Mutating a nanobody against flagellar basal body rod protein FlgB

The target is flagellar basal body rod protein FlgB from Candidatus Melainabacteria.

Target sequence: MDILNKRSMEIASLAMDGLAIRHKAISSNIANSESPDYRRVTVDFEGQLRRIIDTDNRHEQNMLENMDKEDATPYKAGKNDLNYRDFKPEIAMSEGASGVNNVNIETEMADLAKTGIMYDALATLQQKAFQGMKEVIERGGRG

Starting nanobody, numbered sequentially along the chain like the target: QVQLVESGGGLVQPGRSLRLSCAASGYTFSIRSMAWYRQAPGKQRELVASIYILGTAIYADSVKGRFTISRDNGKNTVYLQMNSLKPEDTAVYYCNVQYSDYWGQGTQVTVSS

Predicted complex (target, then binder):
């Protein structure tokens, strides 16, 4: 299994964590759809995944640019860097509805289904990627 | 800041069971997937099992059907139930926030006659 496939498995695992939290947030929106003081919540994590990918790319570029140099320049962390360990999906309350519960139950139910479908697809891919790595090793060993 | 503490290891006879626990502090357990790894002397650390927030579990083939990973988010704890233990399960077992630098110090499991 190559480096790109391993990186994809790591990002998918973080996405599953984010989708799980979003799934719980949407369930809460549905459960509170008739509560007058309730504010709809959203979960933002895709931006963090993009930042993690960009951070990894900057590390790789720094390594590549320093391969031919006699004194390697250490990587300097940027302001937008985000490492895998720092991944933390963020819950935000909607402020758009003035004095009114802004939950649309039909939209939330559709979003719940979409979130669940995406989660299940990623879980299946994770299980297949793990099995695919094993199958390549066994076939190489058999001959 | 973040600490993971494993417990429940020990010396047991083949065919017996152990239950490992990993308690987290300084961290909200419910927002990340968790994993158990193990490392036998002279070998590389290997994934044993992982558990995702919604309950998806992935197991190494060598432990599938014998080990069960679970989590209790109310106690910030992940568990590894290890049944039908074999000598090849002998290793230091580590708890990990999956794909992070957060590791426990490990708990020794020794399966011997």

Every structure and binding outcome here comes from computation, not from experiment.

1. Owing to two nanobody mutations, isoleucine 31 to glutamate and isoleucine 53 to asparagine, the complex is predicted to weaken greatly. In the starting design, our reference, Ile31 in CDR1 packs against target Ile21 and Lys88, while Ile53 in CDR2 covers target Asp17, Ala20 and Ile21. The mutant has no reliable docked position. Putting polar groups against this partly greasy patch probably costs too much, though the effects of the two mutations cannot be separated.

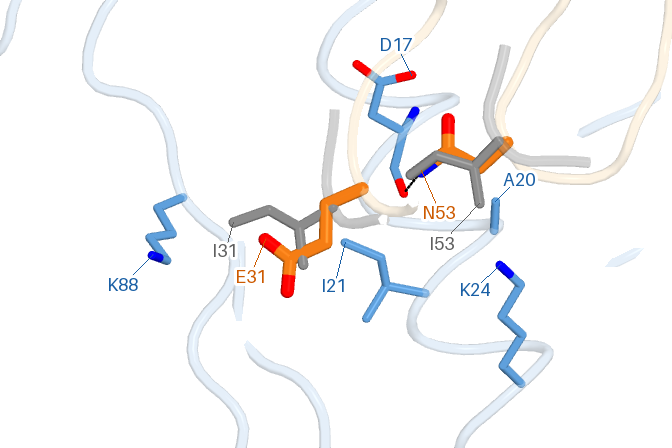
Isoleucine 31 to glutamate and isoleucine 53 to asparagine near target Asp17, Ala20, Ile21 and Lys88, with old side chains gray, new ones orange and target residues blue. Here and below, any dashes link polar atoms that lie close in one sampled model; the description keeps to bonds found in a majority of the models.

2. Next is alanine 57 to glycine in CDR2, and the result is a looser predicted binder than the reference. Both residues only graze target Gln127, and binder Arg32 even gains a hydrogen bond to the backbone of target Tyr84. The contacts don't explain the drop, although glycine may make the loop too flexible.

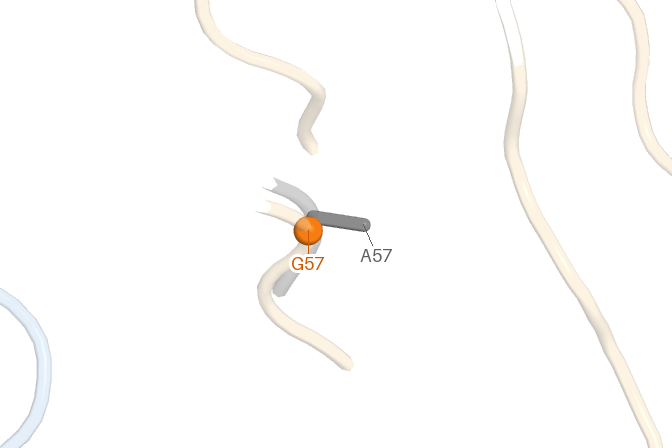
Alanine 57 to glycine, with no target residue close enough to be drawn.

3. Model output for serine 33 to tyrosine with isoleucine 53 to tryptophan: severely impaired binding. In the reference, binder Ser33 hydrogen bonds to target Asp17 through both backbone and side chain, and binder Ile53 packs on that same aspartate. The model cannot place the mutant with confidence. Two large rings plausibly overcrowd this spot, but either might be enough.

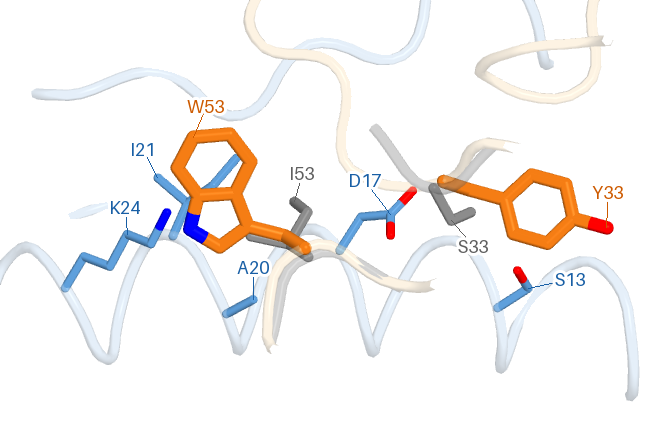
Serine 33 to tyrosine and isoleucine 53 to tryptophan, laid onto the earlier design's pose near target Ser13, Asp17, Ala20 and Ile21.

4. The variant combining tyrosine 27 to tryptophan with isoleucine 58 to leucine is predicted to be better able to bind. In CDR1, Tyr27 has no consistent target contact, whereas Trp27 packs against target Asp86 and Lys88. In CDR2, Leu58 keeps the contacts with target Gln126 and Gln127 and adds Phe130. Binder Arg32 gains a hydrogen bond to the target's Tyr84 backbone, while binder Asp101 loses its packing and salt bridge with target Arg85. Either new side chain could supply the benefit through extra packing. This becomes the reference.

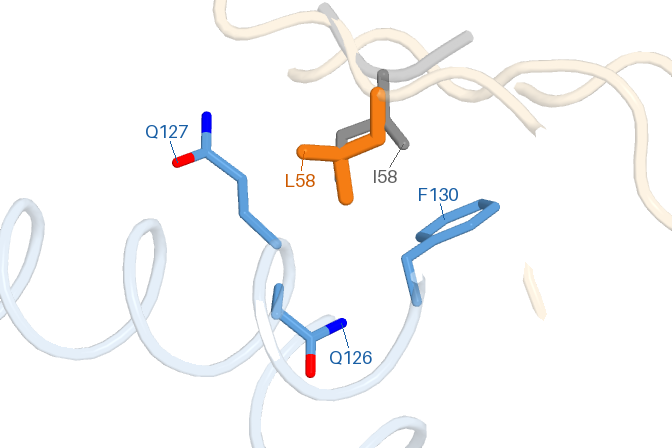
Isoleucine 58 to leucine beside target Gln126, Gln127 and Phe130.

5. For tyrosine 99 to isoleucine, the model expects binding to hold about level. This CDR3 residue keeps its contacts with target Glu10 and Ser13 and adds Leu14 and Tyr84, and binder Asp101 regains its salt bridge with target Arg85. The ring seems dispensable, but the extra contacts bring no clear gain, so the reference keeps Tyr99.

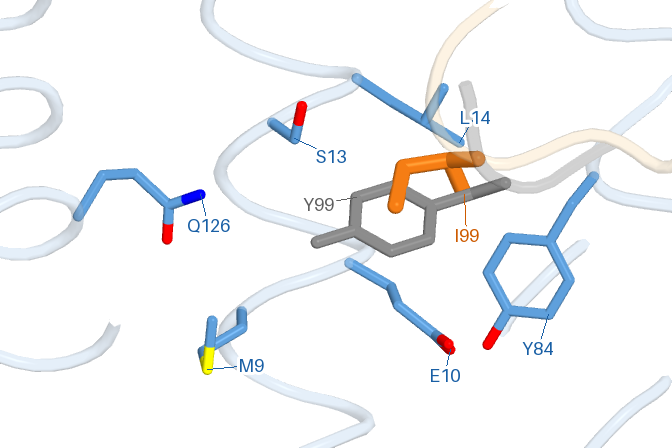
Tyrosine 99 to isoleucine among target Glu10, Ser13, Leu14 and Tyr84.

6. With leucine 54 to tyrosine in CDR2, the modelled complex weakens. Leu54 packs against target Ala20 and Tyr119. Tyrosine keeps both contacts and also packs against and hydrogen bonds to target His23. That looks attractive, so the contacts alone don't account for the result; perhaps the rigid ring fits less comfortably than leucine.

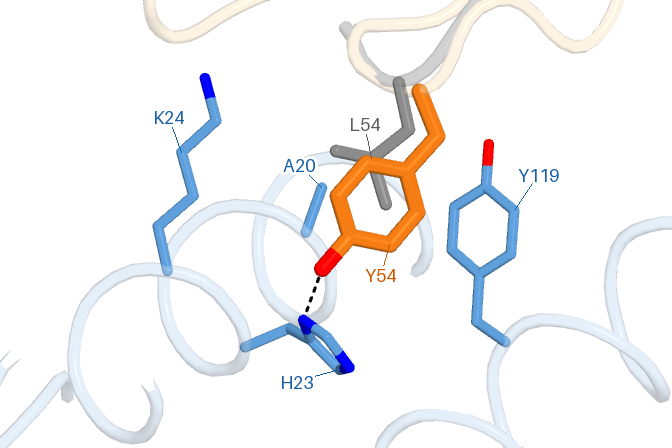
Leucine 54 to tyrosine near target Ala20, His23 and Tyr119.

7. Here it is leucine 58 to asparagine under evaluation, and the mutant is predicted to bind far more loosely than the reference. Binder Leu58 lies against target Gln126, Gln127 and Phe130, but with asparagine no dependable complex emerges. The two side chains are similar in size, which suggests that this site needs a nonpolar surface against Phe130.

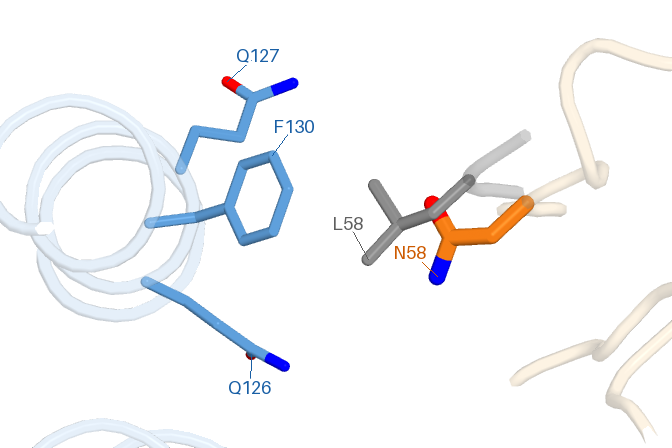
Leucine 58 to asparagine beside target Gln126, Gln127 and Phe130.

8. The prediction for tyrosine 52 to phenylalanine with leucine 58 to valine is badly impaired binding. In CDR2, Tyr52 packs against target Ser13 and Met16 and hydrogen bonds to Ser13, which the phenylalanine side chain cannot do without a hydroxyl. Valine has less reach than leucine toward target Gln126, Gln127 and Phe130. The mutant's placement is too uncertain to read contacts from, and this pair alone cannot say which loss matters more.

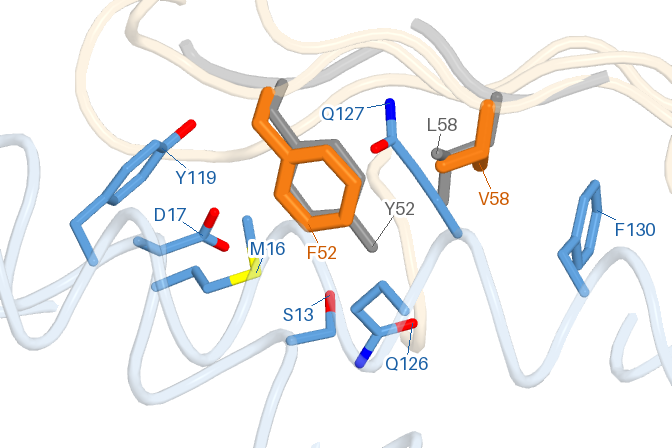
Tyrosine 52 to phenylalanine and leucine 58 to valine near target Ser13, Met16, Gln126, Gln127 and Phe130.

9. Leucine 58 to valine on its own is expected to leave the nanobody less able to bind. Val58 still touches target Phe130 but loses Gln126 and Gln127. Binder Trp27, Arg32 and Tyr102 also lose packing with target Asp86, Phe87 and Arg85, respectively. The drop is milder than in the previous mutant, implying that removing the binder's Tyr52 hydroxyl adds to the damage there.

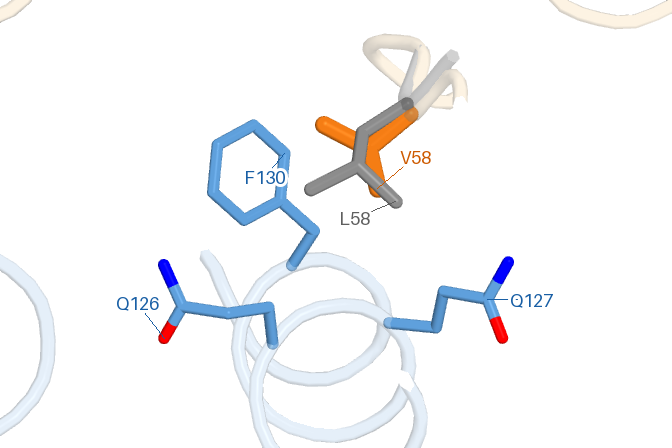
Leucine 58 to valine beside target Gln126, Gln127 and Phe130.

10. For serine 100 to tyrosine in CDR3, the model expects binding to fall. Both residues pack against target Arg85, so the ring finds no new partner. Binder Ile53 picks up target Lys24 and binder Asp101 recovers its salt bridge with target Arg85, while binder Trp27 loses target Asp86. These mixed changes give no clear cause, and Ser100 stays.

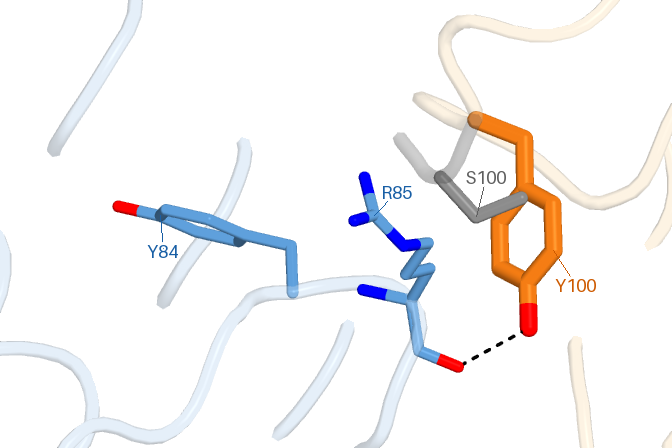
Serine 100 to tyrosine near target Tyr84 and Arg85.

11. Owing to serine 33 to aspartate and leucine 58 to phenylalanine, the predicted complex weakens sharply. In the reference, binder Ser33 hydrogen bonds to target Ser13 and Asp17, and binder Leu58 packs by target Phe130. No trustworthy binding position is found for the mutant. An aspartate facing target Asp17 should be repelled, and phenylalanine may be too bulky at 58, but neither is tested alone.

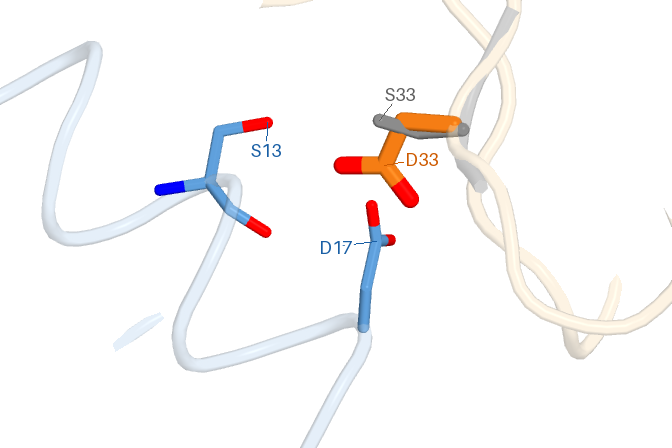
Serine 33 to aspartate, laid onto the earlier design's pose near target Ser13 and Asp17.

12. Next under evaluation is tyrosine 99 to valine, which gives a tighter predicted binder than the reference. Valine keeps target Glu10, gives up Ser13 and gains Leu14 and Tyr84. Binder Arg32 adds a hydrogen bond to the backbone of target Phe87, and binder Asp101 again packs and forms a salt bridge with target Arg85. Since isoleucine reaches similar partners without a gain, valine's smaller size may let CDR3 settle better. This is the new reference.

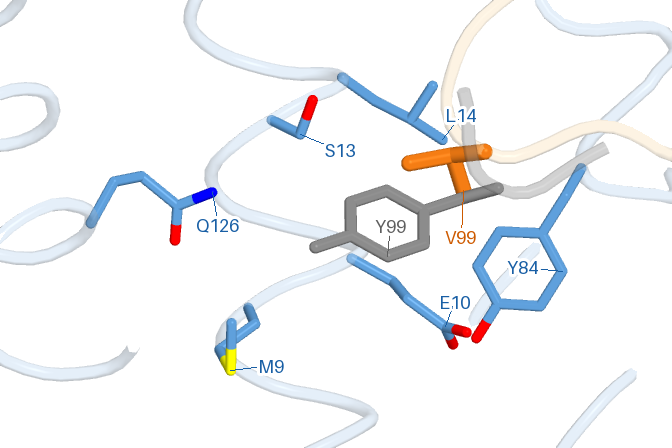
Tyrosine 99 to valine among target Glu10, Ser13, Leu14 and Tyr84.

13. Model output for arginine 32 to tyrosine with aspartate 101 to alanine: greatly impaired binding. Arg32 in CDR1 forms a salt bridge with target Asp17, packs against target Phe87 and hydrogen bonds to its backbone. Asp101 in CDR3 pairs with target Arg85. Both charges disappear, and the mutant cannot be docked convincingly. Arg32 seems the likelier source of trouble, since mutant 4 improves without the Asp101 bridge, but that is an inference.

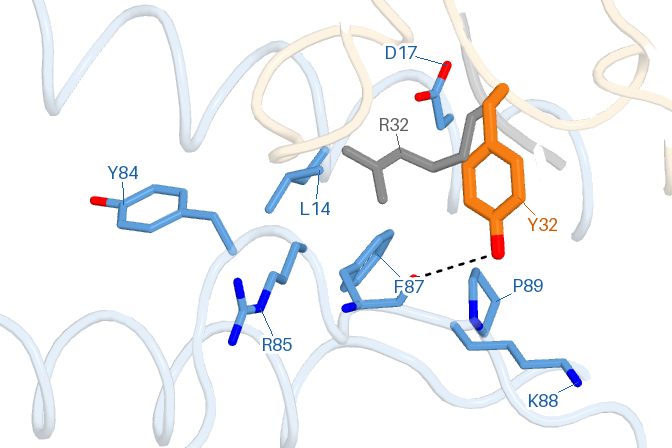
Arginine 32 to tyrosine near target Asp17, Tyr84, Arg85 and Phe87.

14. The threonine 28 to isoleucine variant is expected to bind better. Neither side chain at this CDR1 position keeps a contact with the target, and the only change seen is that binder Ile31 loses target Ile21. The contacts don't explain the gain; an indirect effect on loop shape is possible. Ile28 is carried into the reference.

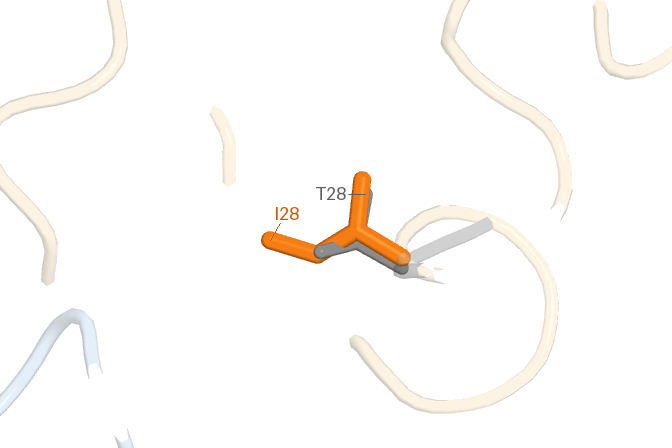
Threonine 28 to isoleucine, with no target residue close enough to be drawn.

15. For tyrosine 52 to histidine, the model expects binding to fall steeply. Histidine still packs against target Ser13 and Met16 but lacks the hydrogen bond to Ser13. Binder Gln98 loses its own bond to that serine, and binder Leu54 loses target His23. The shorter ring probably cannot reproduce tyrosine's combination of packing and hydroxyl placement.

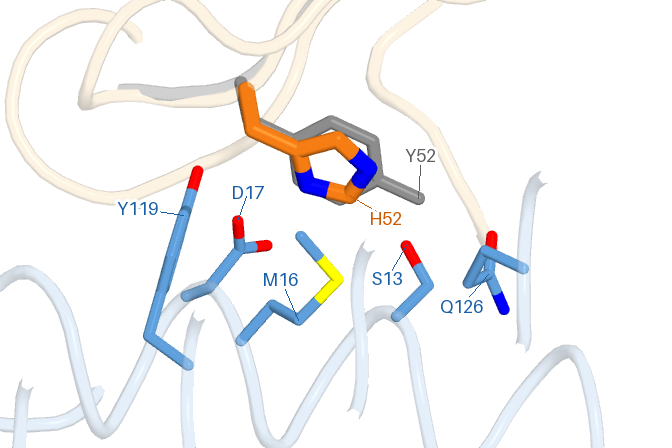
Tyrosine 52 to histidine near target Ser13, Met16 and Asp17.

16. With leucine 58 to valine, now in the reference carrying Val99 and Ile28, the predicted complex stays about as strong as before. Valine retains target Gln127 but loses Gln126 and Phe130, and binder Tyr102 loses a hydrogen bond to target Arg85. The same mutation is unfavorable in mutant 9, so its cost may depend on the rest of the binder. Leu58 stays.

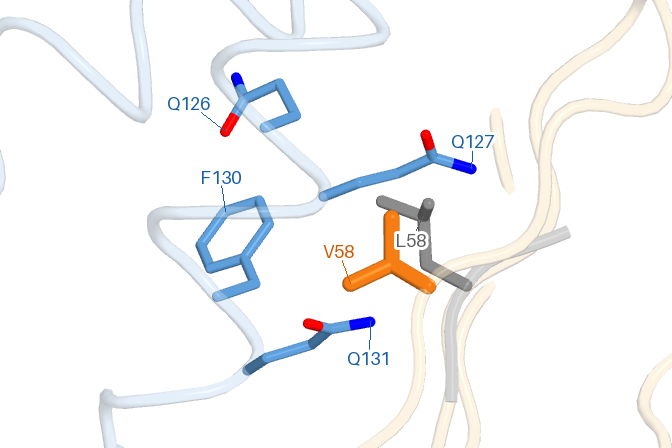
Leucine 58 to valine near target Gln126, Gln127, Phe130 and Gln131.

17. This time the mutation is tyrosine 52 to arginine, and the modelled result is a much looser binder than the reference. Arginine hydrogen bonds to the side chain and backbone of target Ser13, packs against target Met16 and forms a salt bridge with target Asp17. Binder Ile31 regains target Ile21, and binder Asp61 pairs with target Lys134. However, arginine does not pack against Ser13, binder Leu47 loses target Phe130, and binder Leu54 loses target His23 and Tyr119. New polar bonds apparently cannot replace tyrosine's fit and the packing around it.

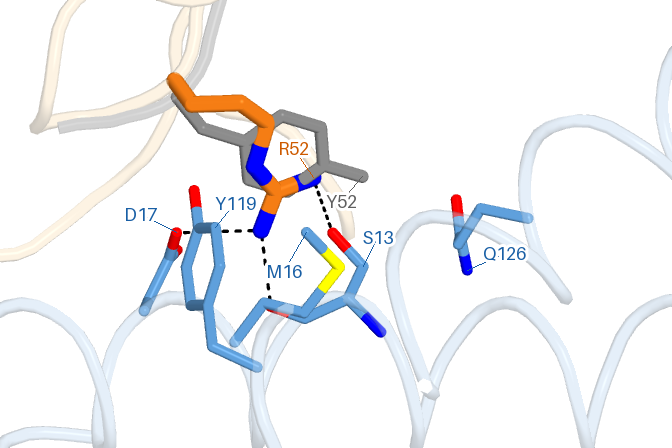
Tyrosine 52 to arginine near target Ser13, Met16, Asp17 and Tyr119.

18. The prediction for valine 99 to isoleucine is impaired binding. Both residues pack against target Glu10, Leu14 and Tyr84. Binder Ile31 regains target Ile21, but binder Tyr102 loses its hydrogen bond to target Arg85. The extra carbon may nudge CDR3 out of place, consistent with valine outperforming isoleucine when each replaces tyrosine.

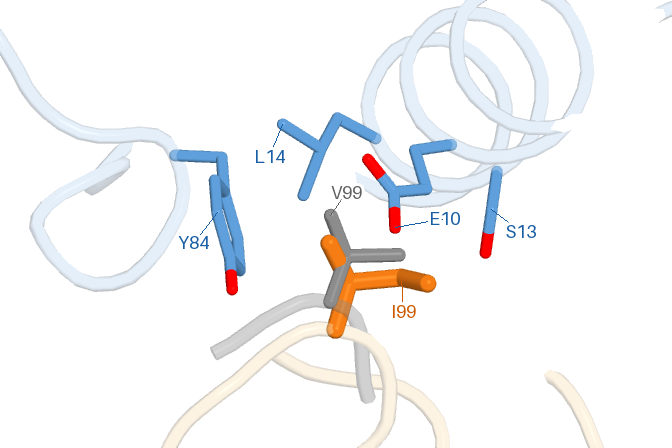
Valine 99 to isoleucine among target Glu10, Leu14 and Tyr84.

The best design is mutant 14, which carries tyrosine 27 to tryptophan, threonine 28 to isoleucine, isoleucine 58 to leucine and tyrosine 99 to valine. It is predicted to bind far better than the starting nanobody, with a confidently modelled interface.

Final sequence: QVQLVESGGGLVQPGRSLRLSCAASGWIFSIRSMAWYRQAPGKQRELVASIYILGTALYADSVKGRFTISRDNGKNTVYLQMNSLKPEDTAVYYCNVQVSDYWGQGTQVTVSS

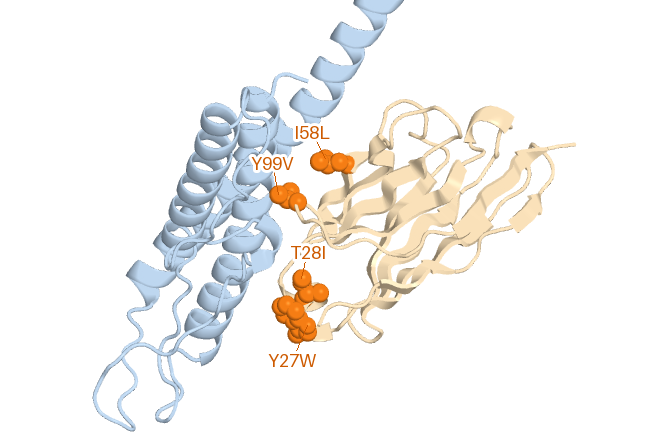
The whole final complex, with the target pale blue, the binder pale orange and side chains that differ from the start as orange spheres.

So what does this target want? Around its helical residues Ser13, Met16 and Asp17, the predictions favor tyrosine at binder position 52, with arginine at 32 and a small hydrogen-bonding serine at 33, though those last two are only mutated in pairs. Binder Arg32 also reaches the backbone of target Tyr84 and Phe87, while binder Ser100, Asp101 and Tyr102 gather around target Arg85.

Elsewhere the predictions favor moderately sized aliphatic side chains on the binder: Ile53 and Leu54 around target Ala20, Leu58 against target Phe130, and a compact Val99 by target Leu14 and Tyr84. In CDR1, the best design keeps Ile31 against target Lys88 and Pro89; Ile28 helps for unclear reasons, and the contribution of Trp27 is never isolated.

The models argue against asparagine at binder position 58, glycine at 57, tyrosine at 54 or 100, and histidine or arginine at 52. On the weaker evidence of double mutants, they also disfavor polar residues at 31 and 53, bulk at 33 and 53, and a negative charge facing target Asp17. Extra contacts alone are a poor guide here, since several mutants gain them and are still predicted to bind worse.